# Side-chain changes in a nanobody designed against a GIY-YIG domain protein

A surface that mixes hydrophobic side chains, charged groups and exposed backbone poses a problem of chemical matching. A binder must cover the nonpolar patches without crowding them, and must compensate any polar group that it removes from water. The site considered here, formed by strands, helices and loops of a GIY-YIG domain-containing protein from Vibrionaceae, is such a surface. All structures and outcomes below are computational predictions, and none has been measured experimentally.

Target sequence: MLDKTANQCDWFVYLIRTKDAALYCGVTTDVDRRFNEHQENGTKTAKYLRGKQPLILAWYKRVGDKRLAMRLEYRIKRLKKTQKERLCCDEKYWLVFLSTTD

Starting nanobody: QVQLQESGGGLVQAGGSLRLSCAASGSTVSNSFVTWYRQAPGKQREWVATMGTDGDIMYASSVEGRFTLSRDNAKNTVYLQMNSLKPEDTAVYYCNLIQRVEGYWGQGTQVTVSS

In silico complex, binder last:
Amino acid sequence: MLDKTANQCDWFVYLIRTKDAALYCGVTTDVDRRFNEHQENGTKTAKYLRGKQPLILAWYKRVGDKRLAMRLEYRIKRLKKTQKERLCCDEKYWLVFLSTTD
Amino acid sequence: QVQLQESGGGLVQAGGSLRLSCAASGSTVSNSFVTWYRQAPGKQREWVATMGTDGDIMYASSVEGRFTLSRDNAKNTVYLQMNSLKPEDTAVYYCNLIQRVEGYWGQGTQVTVSS
Repeated sequence: MLDKTANQCDWFVYLIRTKDAALYCGVTTDVDRRFNEHQENGTKTAKYLRGKQPLILAWYKRVGDKRLAMRLEYRIKRLKKTQKERLCCDEKYWLVFLSTTD
Repeated sequence: QVQLQESGGGLVQAGGSLRLSCAASGSTVSNSFVTWYRQAPGKQREWVATMGTDGDIMYASSVEGRFTLSRDNAKNTVYLQMNSLKPEDTAVYYCNLIQRVEGYWGQGTQVTVSS
């Protein structure tokens, strides 16, 4: 049902774990491509992530439109590490977080 | 339909070892992020270890040096070898698989470490 909405250009919010176990938040329309760009440690790698490879994808969610994705990114970046960790493994916490962002 | 089945849990004395398995069907463990989490009664689920798509492995500091991830692509299974077990490792252990844009969880396997 959700995949059958009229939203054809889906945005994702994601968390990447660095070699130091820190969690970095970003948004993209293509998680595989963006993760590979970060992992390559090149010109397309976010400045914060440079030199912190190897990276792993810890979590991501389909959120649909770009504006919502950017608001989620802003709010998630402000979370404490323990709260970001909770997003990775607690679906109820994510659903409440999402509902309070719109 | 993707399914994950954890196995290998049980009761073991402190200092002992167990090997957990996460067997996948309907998806492949190669080119996936495969993560173990654990949850003790009354506590938040916590990250234990992850194997990345290119075989990079990362461990939580509480288990590094004692736990080892490995993968058998022919059996489509990821293993968590747990050595030098402590009572603090007592938990339900869950396997999580992230493939492209979808994530999946198993039902968990209980590990109990007696003192």

Numbering runs sequentially along each chain and follows no antibody scheme. In the starting model, the binder's CDR1 and CDR2 lie against the target around Ile56, its CDR3 meets target Tyr60 and Phe12, and its framework rests on target Arg17, Arg86 and Cys89. Every change is made in the binder and compared with the running best, initially this starting design.

## Round 1: I98N

I98N ranks lower than the starting design and is not kept. Ile98 in CDR3 rests against target Tyr60, whereas the asparagine variant has no reliable placement on the target. In this sequence, a polar amide apparently does not make up for the lost nonpolar contact.

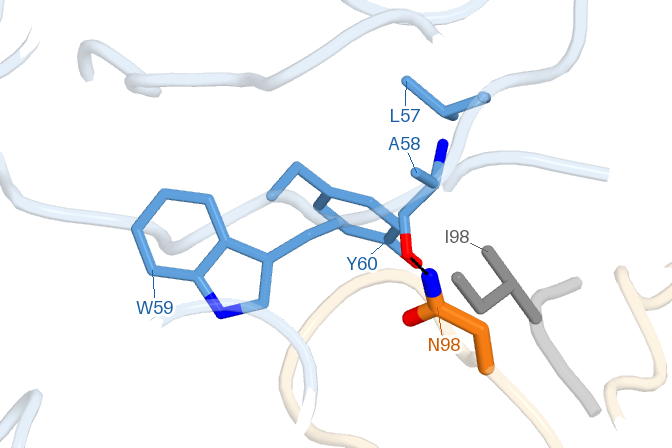
I98N beside target Leu57, Ala58, Trp59 and Tyr60, with the old side chain gray, the new one orange and the target's residues blue. Here and below, any dashes link polar atoms that lie close in one sampled model; only those that persist from model to model count as bonds in the text.

## Round 2: E102Y

E102Y is predicted to be severely damaging and is dropped. Glu102 in CDR3 hydrogen-bonds to target Tyr60 through its backbone, and with tyrosine the pose becomes uncertain. Tyrosine has the same backbone atoms, so that bond alone does not explain the result.

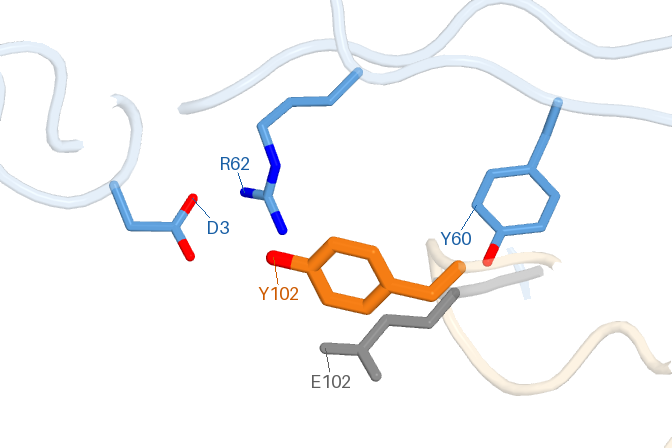
E102Y laid onto the earlier design's pose, with target Asp3, Tyr60 and Arg62.

## Round 3: V101L

Predicted affinity decreases with V101L, so valine stays. Leucine preserves the contacts of this CDR3 position with target Phe12 and Tyr60, including a backbone hydrogen bond to Tyr60, and also reaches target Val31. The extra contact brings no benefit, which suggests that added bulk suits the loop poorly.

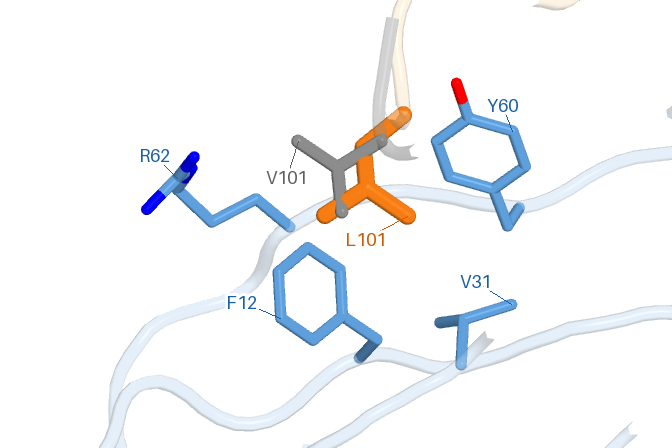
V101L with target Phe12, Val31, Tyr60 and Arg62.

## Round 4: E102I

E102I scores far below the running best and is discarded. The backbone bond from Glu102 to target Tyr60 again gives way to an unresolved complex. Both replacements remove a charge and add a bulky, largely nonpolar group, which may disturb CDR3, although the contacts show no mechanism.

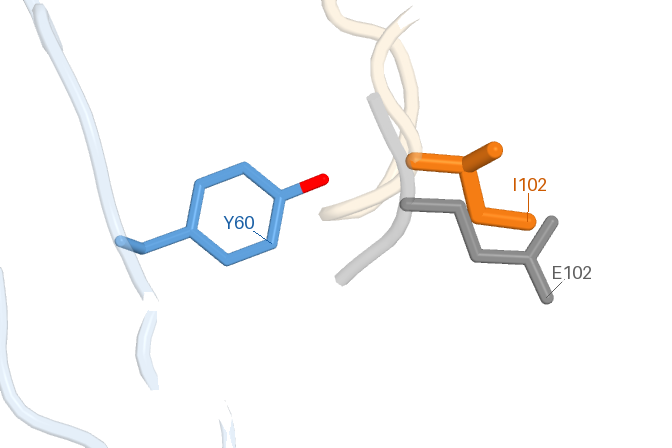
E102I beside target Tyr60.

## Round 5: T50P

T50P is expected to hurt greatly and is not adopted. Thr50 in CDR2 lies against target Ile56, while the proline variant cannot be placed with confidence. Proline restricts the backbone and lacks an amide hydrogen, so it may distort the binder strand that presents this contact.

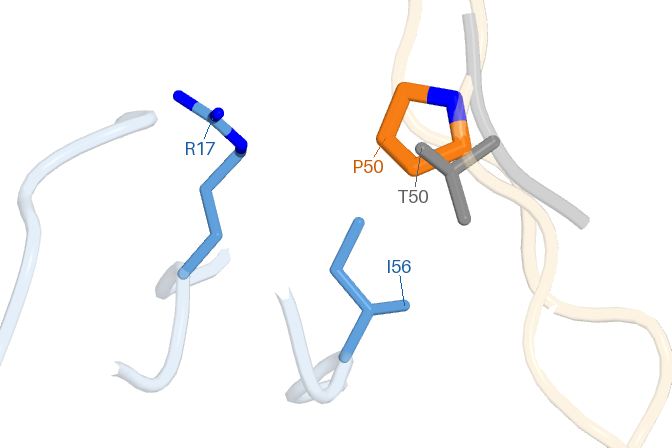
T50P laid onto the earlier design's pose, with target Arg17 and Ile56.

## Round 6: I98K

I98K ranks far lower, and Ile98 remains. The contact of isoleucine with target Tyr60 is replaced by no dependable binding mode. A long, positively charged side chain is costly to remove from water, and may find no partner beside this aromatic ring.

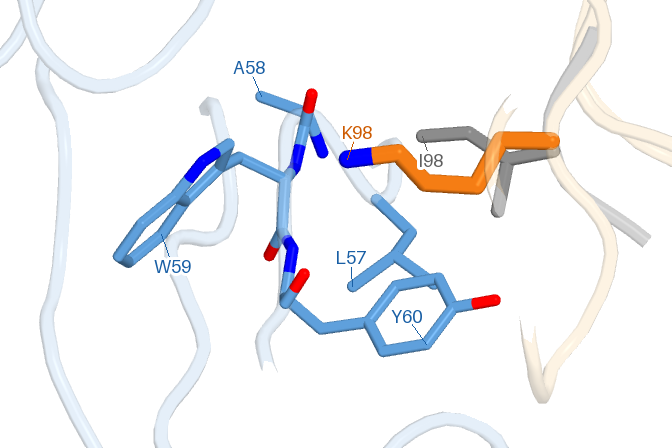
I98K laid onto the earlier design's pose, with target Leu57, Ala58, Trp59 and Tyr60.

## Round 7: G52A

Predicted affinity decreases sharply with G52A, which is set aside. Gly52 in CDR2 has no persistent contact with the target, yet one added methyl group leaves the pose in doubt. The contacts offer no explanation; the loop may need the space or the backbone angles that glycine allows.

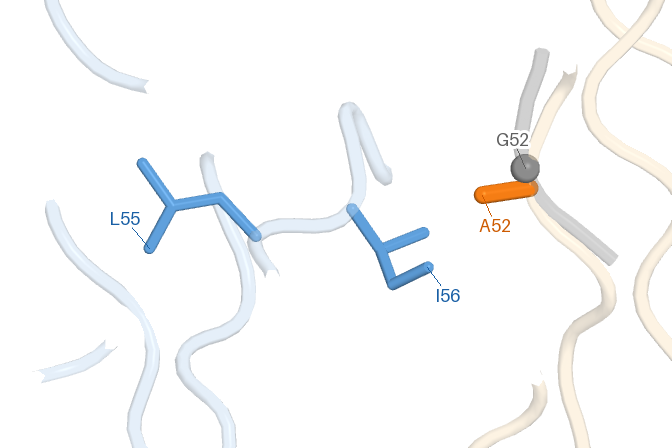
G52A near target Leu55 and Ile56.

## Round 8: F33T + I98V + V101T

The combination F33T + I98V + V101T is predicted to be highly damaging and is abandoned. In the running best, Phe33 of CDR1 covers target Phe35, Ile56 and Leu57, Ile98 meets target Tyr60, and Val101 meets target Phe12 and Tyr60. The variant yields no trustworthy complex. All three changes reduce nonpolar surface, a plausible cause, but their individual effects cannot be separated.

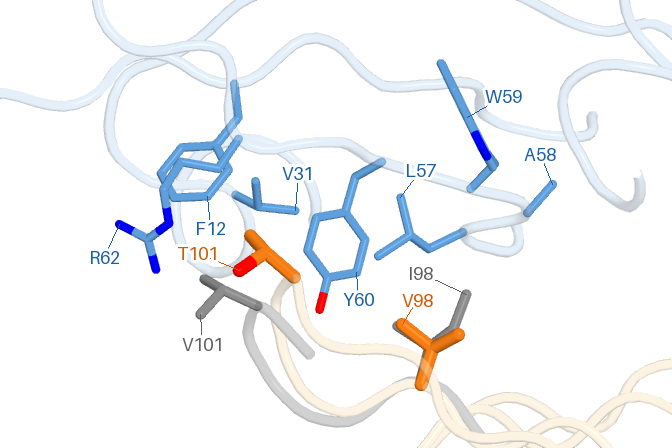
V101T and I98V laid onto the earlier design's pose, with target Phe12, Val31 and Leu57 through Tyr60.

## Round 9: T53R + I98N + G103S

T53R + I98N + G103S ranks higher and becomes the running best. In CDR2, where Thr53 had no lasting contact, Arg53 forms a salt bridge with target Asp32. Asn98 trades contact with target Tyr60 for a hydrogen bond to the backbone of target Ala58. Ser103 has no steady partner, where glycine only grazed Tyr60. Elsewhere in CDR3, Gln99 gains a backbone hydrogen bond to Tyr60, and the Val101 side chain leaves that residue.

The new polar pairings may account for the gain, but no single change can be credited. Since I98N alone ranks lower, its effect evidently depends on the accompanying changes, or is outweighed by them.

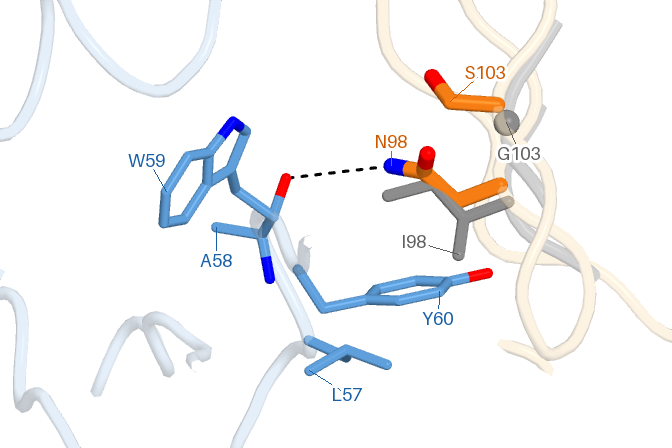
I98N and G103S with target Leu57, Ala58, Trp59 and Tyr60.

## Round 10: R100G

R100G scores below the new running best, so arginine is retained. Arg100 in CDR3 forms a salt bridge with target Asp32 and a backbone hydrogen bond to target Tyr60, and glycine keeps only the latter. Binder Gln44, Asp56 and Val101 also lose touch with target Arg86, Pro54 and Phe12, respectively. The salt bridge may help to hold this particular pose.

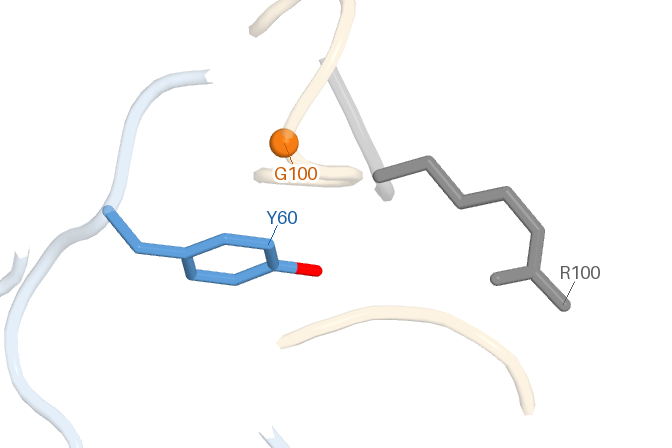
R100G beside target Tyr60, with the old binder laid onto the new pose.

## Round 11: V101G

Predicted affinity increases greatly with V101G, which is carried forward. Valine lay against target Phe12 and Arg62 and made a backbone hydrogen bond to target Tyr60, whereas glycine only brushes Tyr60, Lys61 and Arg62. Binder Phe33 meanwhile shifts from target Phe35 and Ile56 onto Ala58, Trp59 and Tyr60, and binder Asp56 releases target Pro54.

Removing the side chain seems to let the nanobody settle differently along the target strand. This reading agrees with the penalty for leucine in round 3.

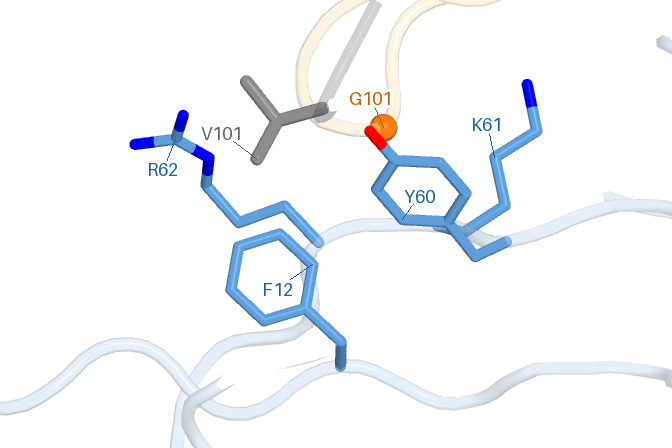
V101G with target Phe12, Tyr60, Lys61 and Arg62.

## Round 12: R100G

On the Gly101 background, R100G is predicted to be tolerated, with no clear gain, and the running best is unchanged. Arg100 now has no salt bridge to target Asp32 and sits near the like charge of target Arg62. Glycine preserves the backbone bond to target Tyr60. The contrast with round 10 suggests that this arginine is valuable only while it has an acidic partner.

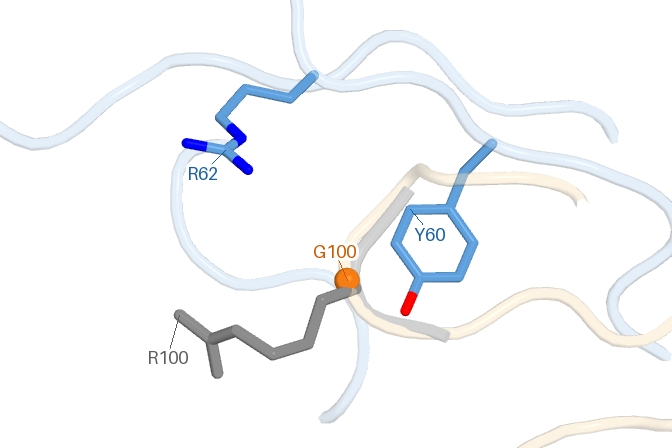
R100G with target Tyr60 and Arg62.

## Round 13: M58Y

M58Y is expected to hurt considerably, and methionine stays. Met58 in CDR2 fits against target Arg17, Leu55 and Ile56. Tyrosine keeps Ile56 but exchanges the other two for target Pro54, while binder Trp47 gains target Ile56 and binder Phe33 loses target Trp59. A flexible chain probably follows this uneven patch better than a rigid ring.

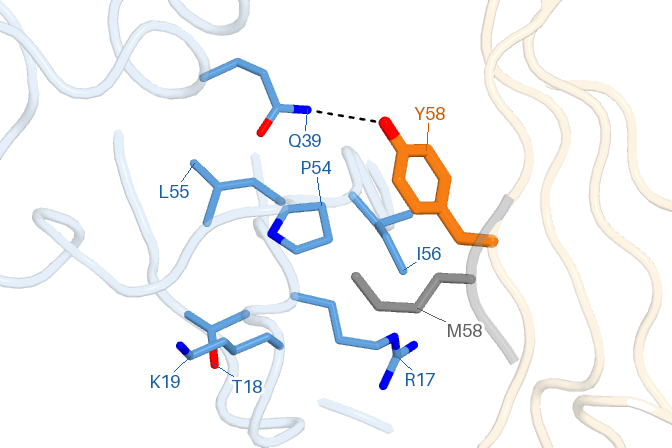
M58Y with target Arg17, Thr18, Lys19, Pro54, Leu55 and Ile56.

## Round 14: F33I

F33I is predicted to be advantageous and joins the running best. Isoleucine retains the contacts of phenylalanine with target Leu57, Ala58 and Tyr60, giving up Trp59, and binder Ser103 gains a hydrogen bond to target Lys61. A smaller side chain that is still hydrophobic may seat the binder more comfortably against the strand.

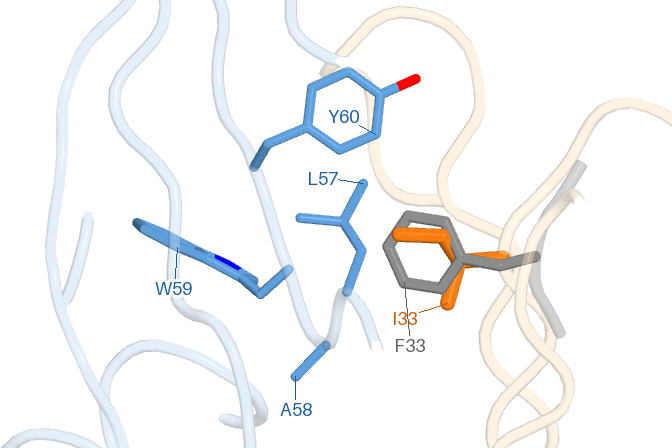
F33I with target Leu57, Ala58, Trp59 and Tyr60.

## Round 15: R53Y

R53Y ranks far lower and is rejected. Arg53 provides a salt bridge to target Asp32 and a hydrogen bond to target Tyr60, and the tyrosine variant has no well-defined pose. A neutral phenol cannot replace the charge pair, which supports the inference that arginine anchors CDR2.

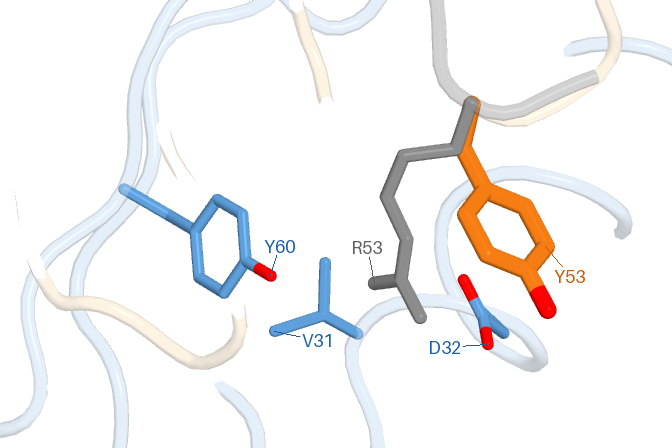
R53Y laid onto the earlier design's pose, with target Val31, Asp32 and Tyr60.

## Round 16: I57L

I57L scores about level with the running best and is not carried forward. Either isomer at this CDR2 position only skims target Ile56. Binder Asp56 gains contact with that residue, while binder Tyr37 loses a hydrogen bond to the backbone of target Cys88. So peripheral a position appears indifferent to this change in branching.

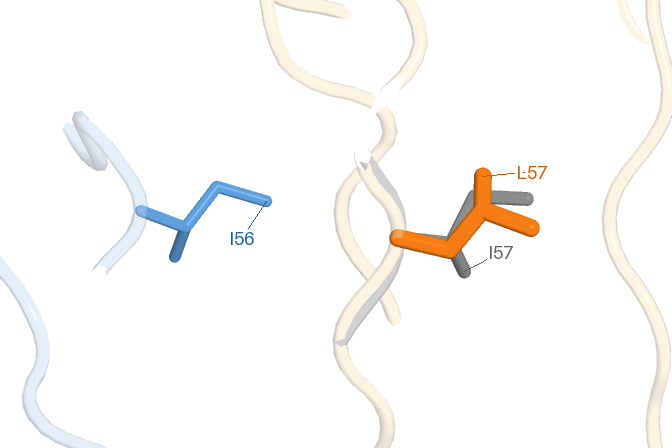
I57L beside target Ile56.

## Round 17: G101A

Predicted affinity decreases with G101A, so glycine is kept. Alanine turns glancing contacts with target Tyr60, Lys61 and Arg62 into firm ones and adds target Phe12. However, the hydrogen bonds from binder Tyr37 to the target Cys88 backbone and from the binder Arg100 backbone to target Arg62 disappear. Even a methyl group may displace the loop enough to cost more than it adds.

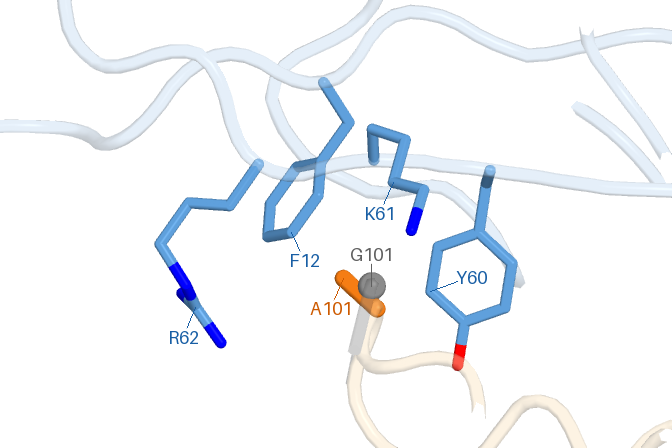
G101A with target Phe12, Tyr60, Lys61 and Arg62.

## Round 18: G101L

G101L scores far below the running best and is also dropped. Of the target residues that glycine skirts, leucine engages only Arg62. Binder Arg100 moves against target Phe12 and again loses its backbone bond to Arg62. The greater penalty for the larger side chain is consistent with CDR3 needing to pass close to the target here.

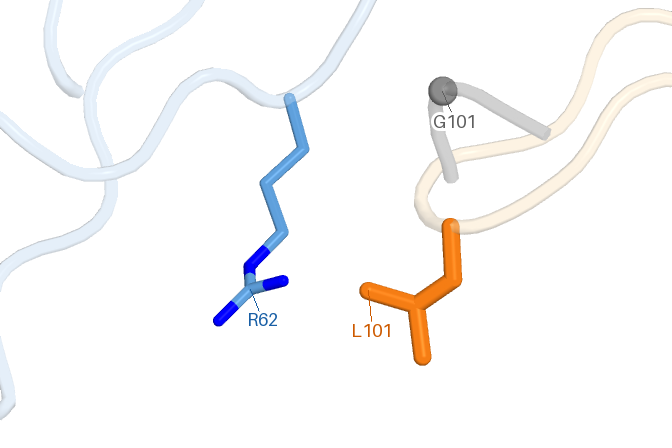
G101L beside target Arg62, with the old binder laid onto the new pose.

## Round 19: R100N

R100N is predicted to be neutral, leaving arginine in place. Asparagine keeps the backbone hydrogen bond to target Tyr60, while both the backbone bond to target Arg62 and the like-charge encounter with it are gone. These effects may offset each other, and, as in round 12, the arginine side chain appears dispensable.

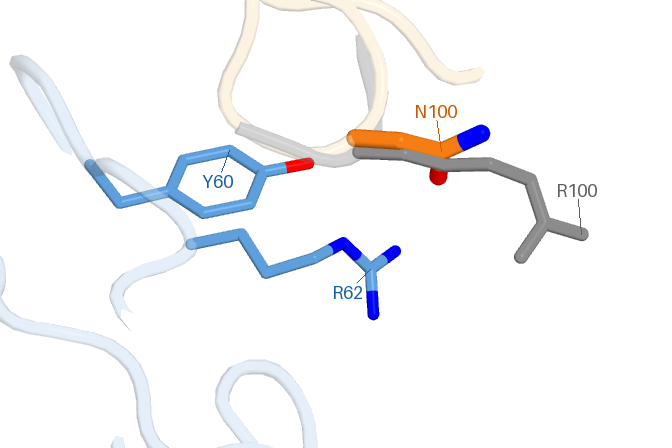
R100N with target Tyr60 and Arg62.

## The resulting design

The best design overall is that of round 14, carrying F33I + T53R + I98N + V101G + G103S. It ranks far higher than the starting nanobody, and its interface is predicted with confidence.

Final nanobody: QVQLQESGGGLVQAGGSLRLSCAASGSTVSNSIVTWYRQAPGKQREWVATMGRDGDIMYASSVEGRFTLSRDNAKNTVYLQMNSLKPEDTAVYYCNLNQRGESYWGQGTQVTVSS

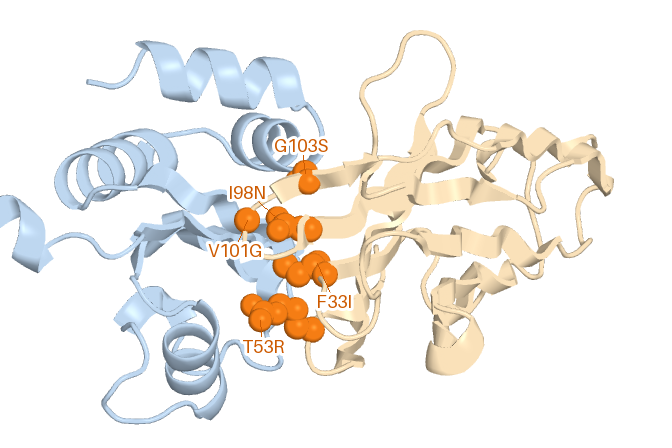
The whole final complex, with the target pale blue, the binder pale orange and the side chains that differ from the start shown as orange spheres.

## What the target asks of a binder

The predictions favor an interface centered on the target strand from Ile56 to Arg62. Binder Ile33, Thr50 and Met58 cover its nonpolar surface, with a compact hydrophobic residue preferred at 33 and a flexible one at 58. Binder Arg53 supplies the positive charge that pairs with target Asp32.

In CDR3, the favored arrangement has glycine at 101, with small polar residues nearby: Asn98 bonds to the target Tyr60 backbone, and Ser103 to target Lys61 and Glu91, although no variant establishes a separate benefit for either. Position 100 contributes mainly through its backbone and accepts arginine, asparagine or glycine once Gly101 is present. The framework, left unvaried, completes the interface: Tyr37, Arg45 and Trp105 gather around target Cys89, while Gln44 and Trp47 meet target Arg86 and Arg17.

The predictions disfavor added bulk at binder position 101 and tyrosine at 53 or 58. On the starting background they also disfavor proline at 50, alanine at 52, lysine at 98, and tyrosine or isoleucine in place of Glu102. Overall, they reward a close approach with well-matched polar groups more than additional side-chain contact.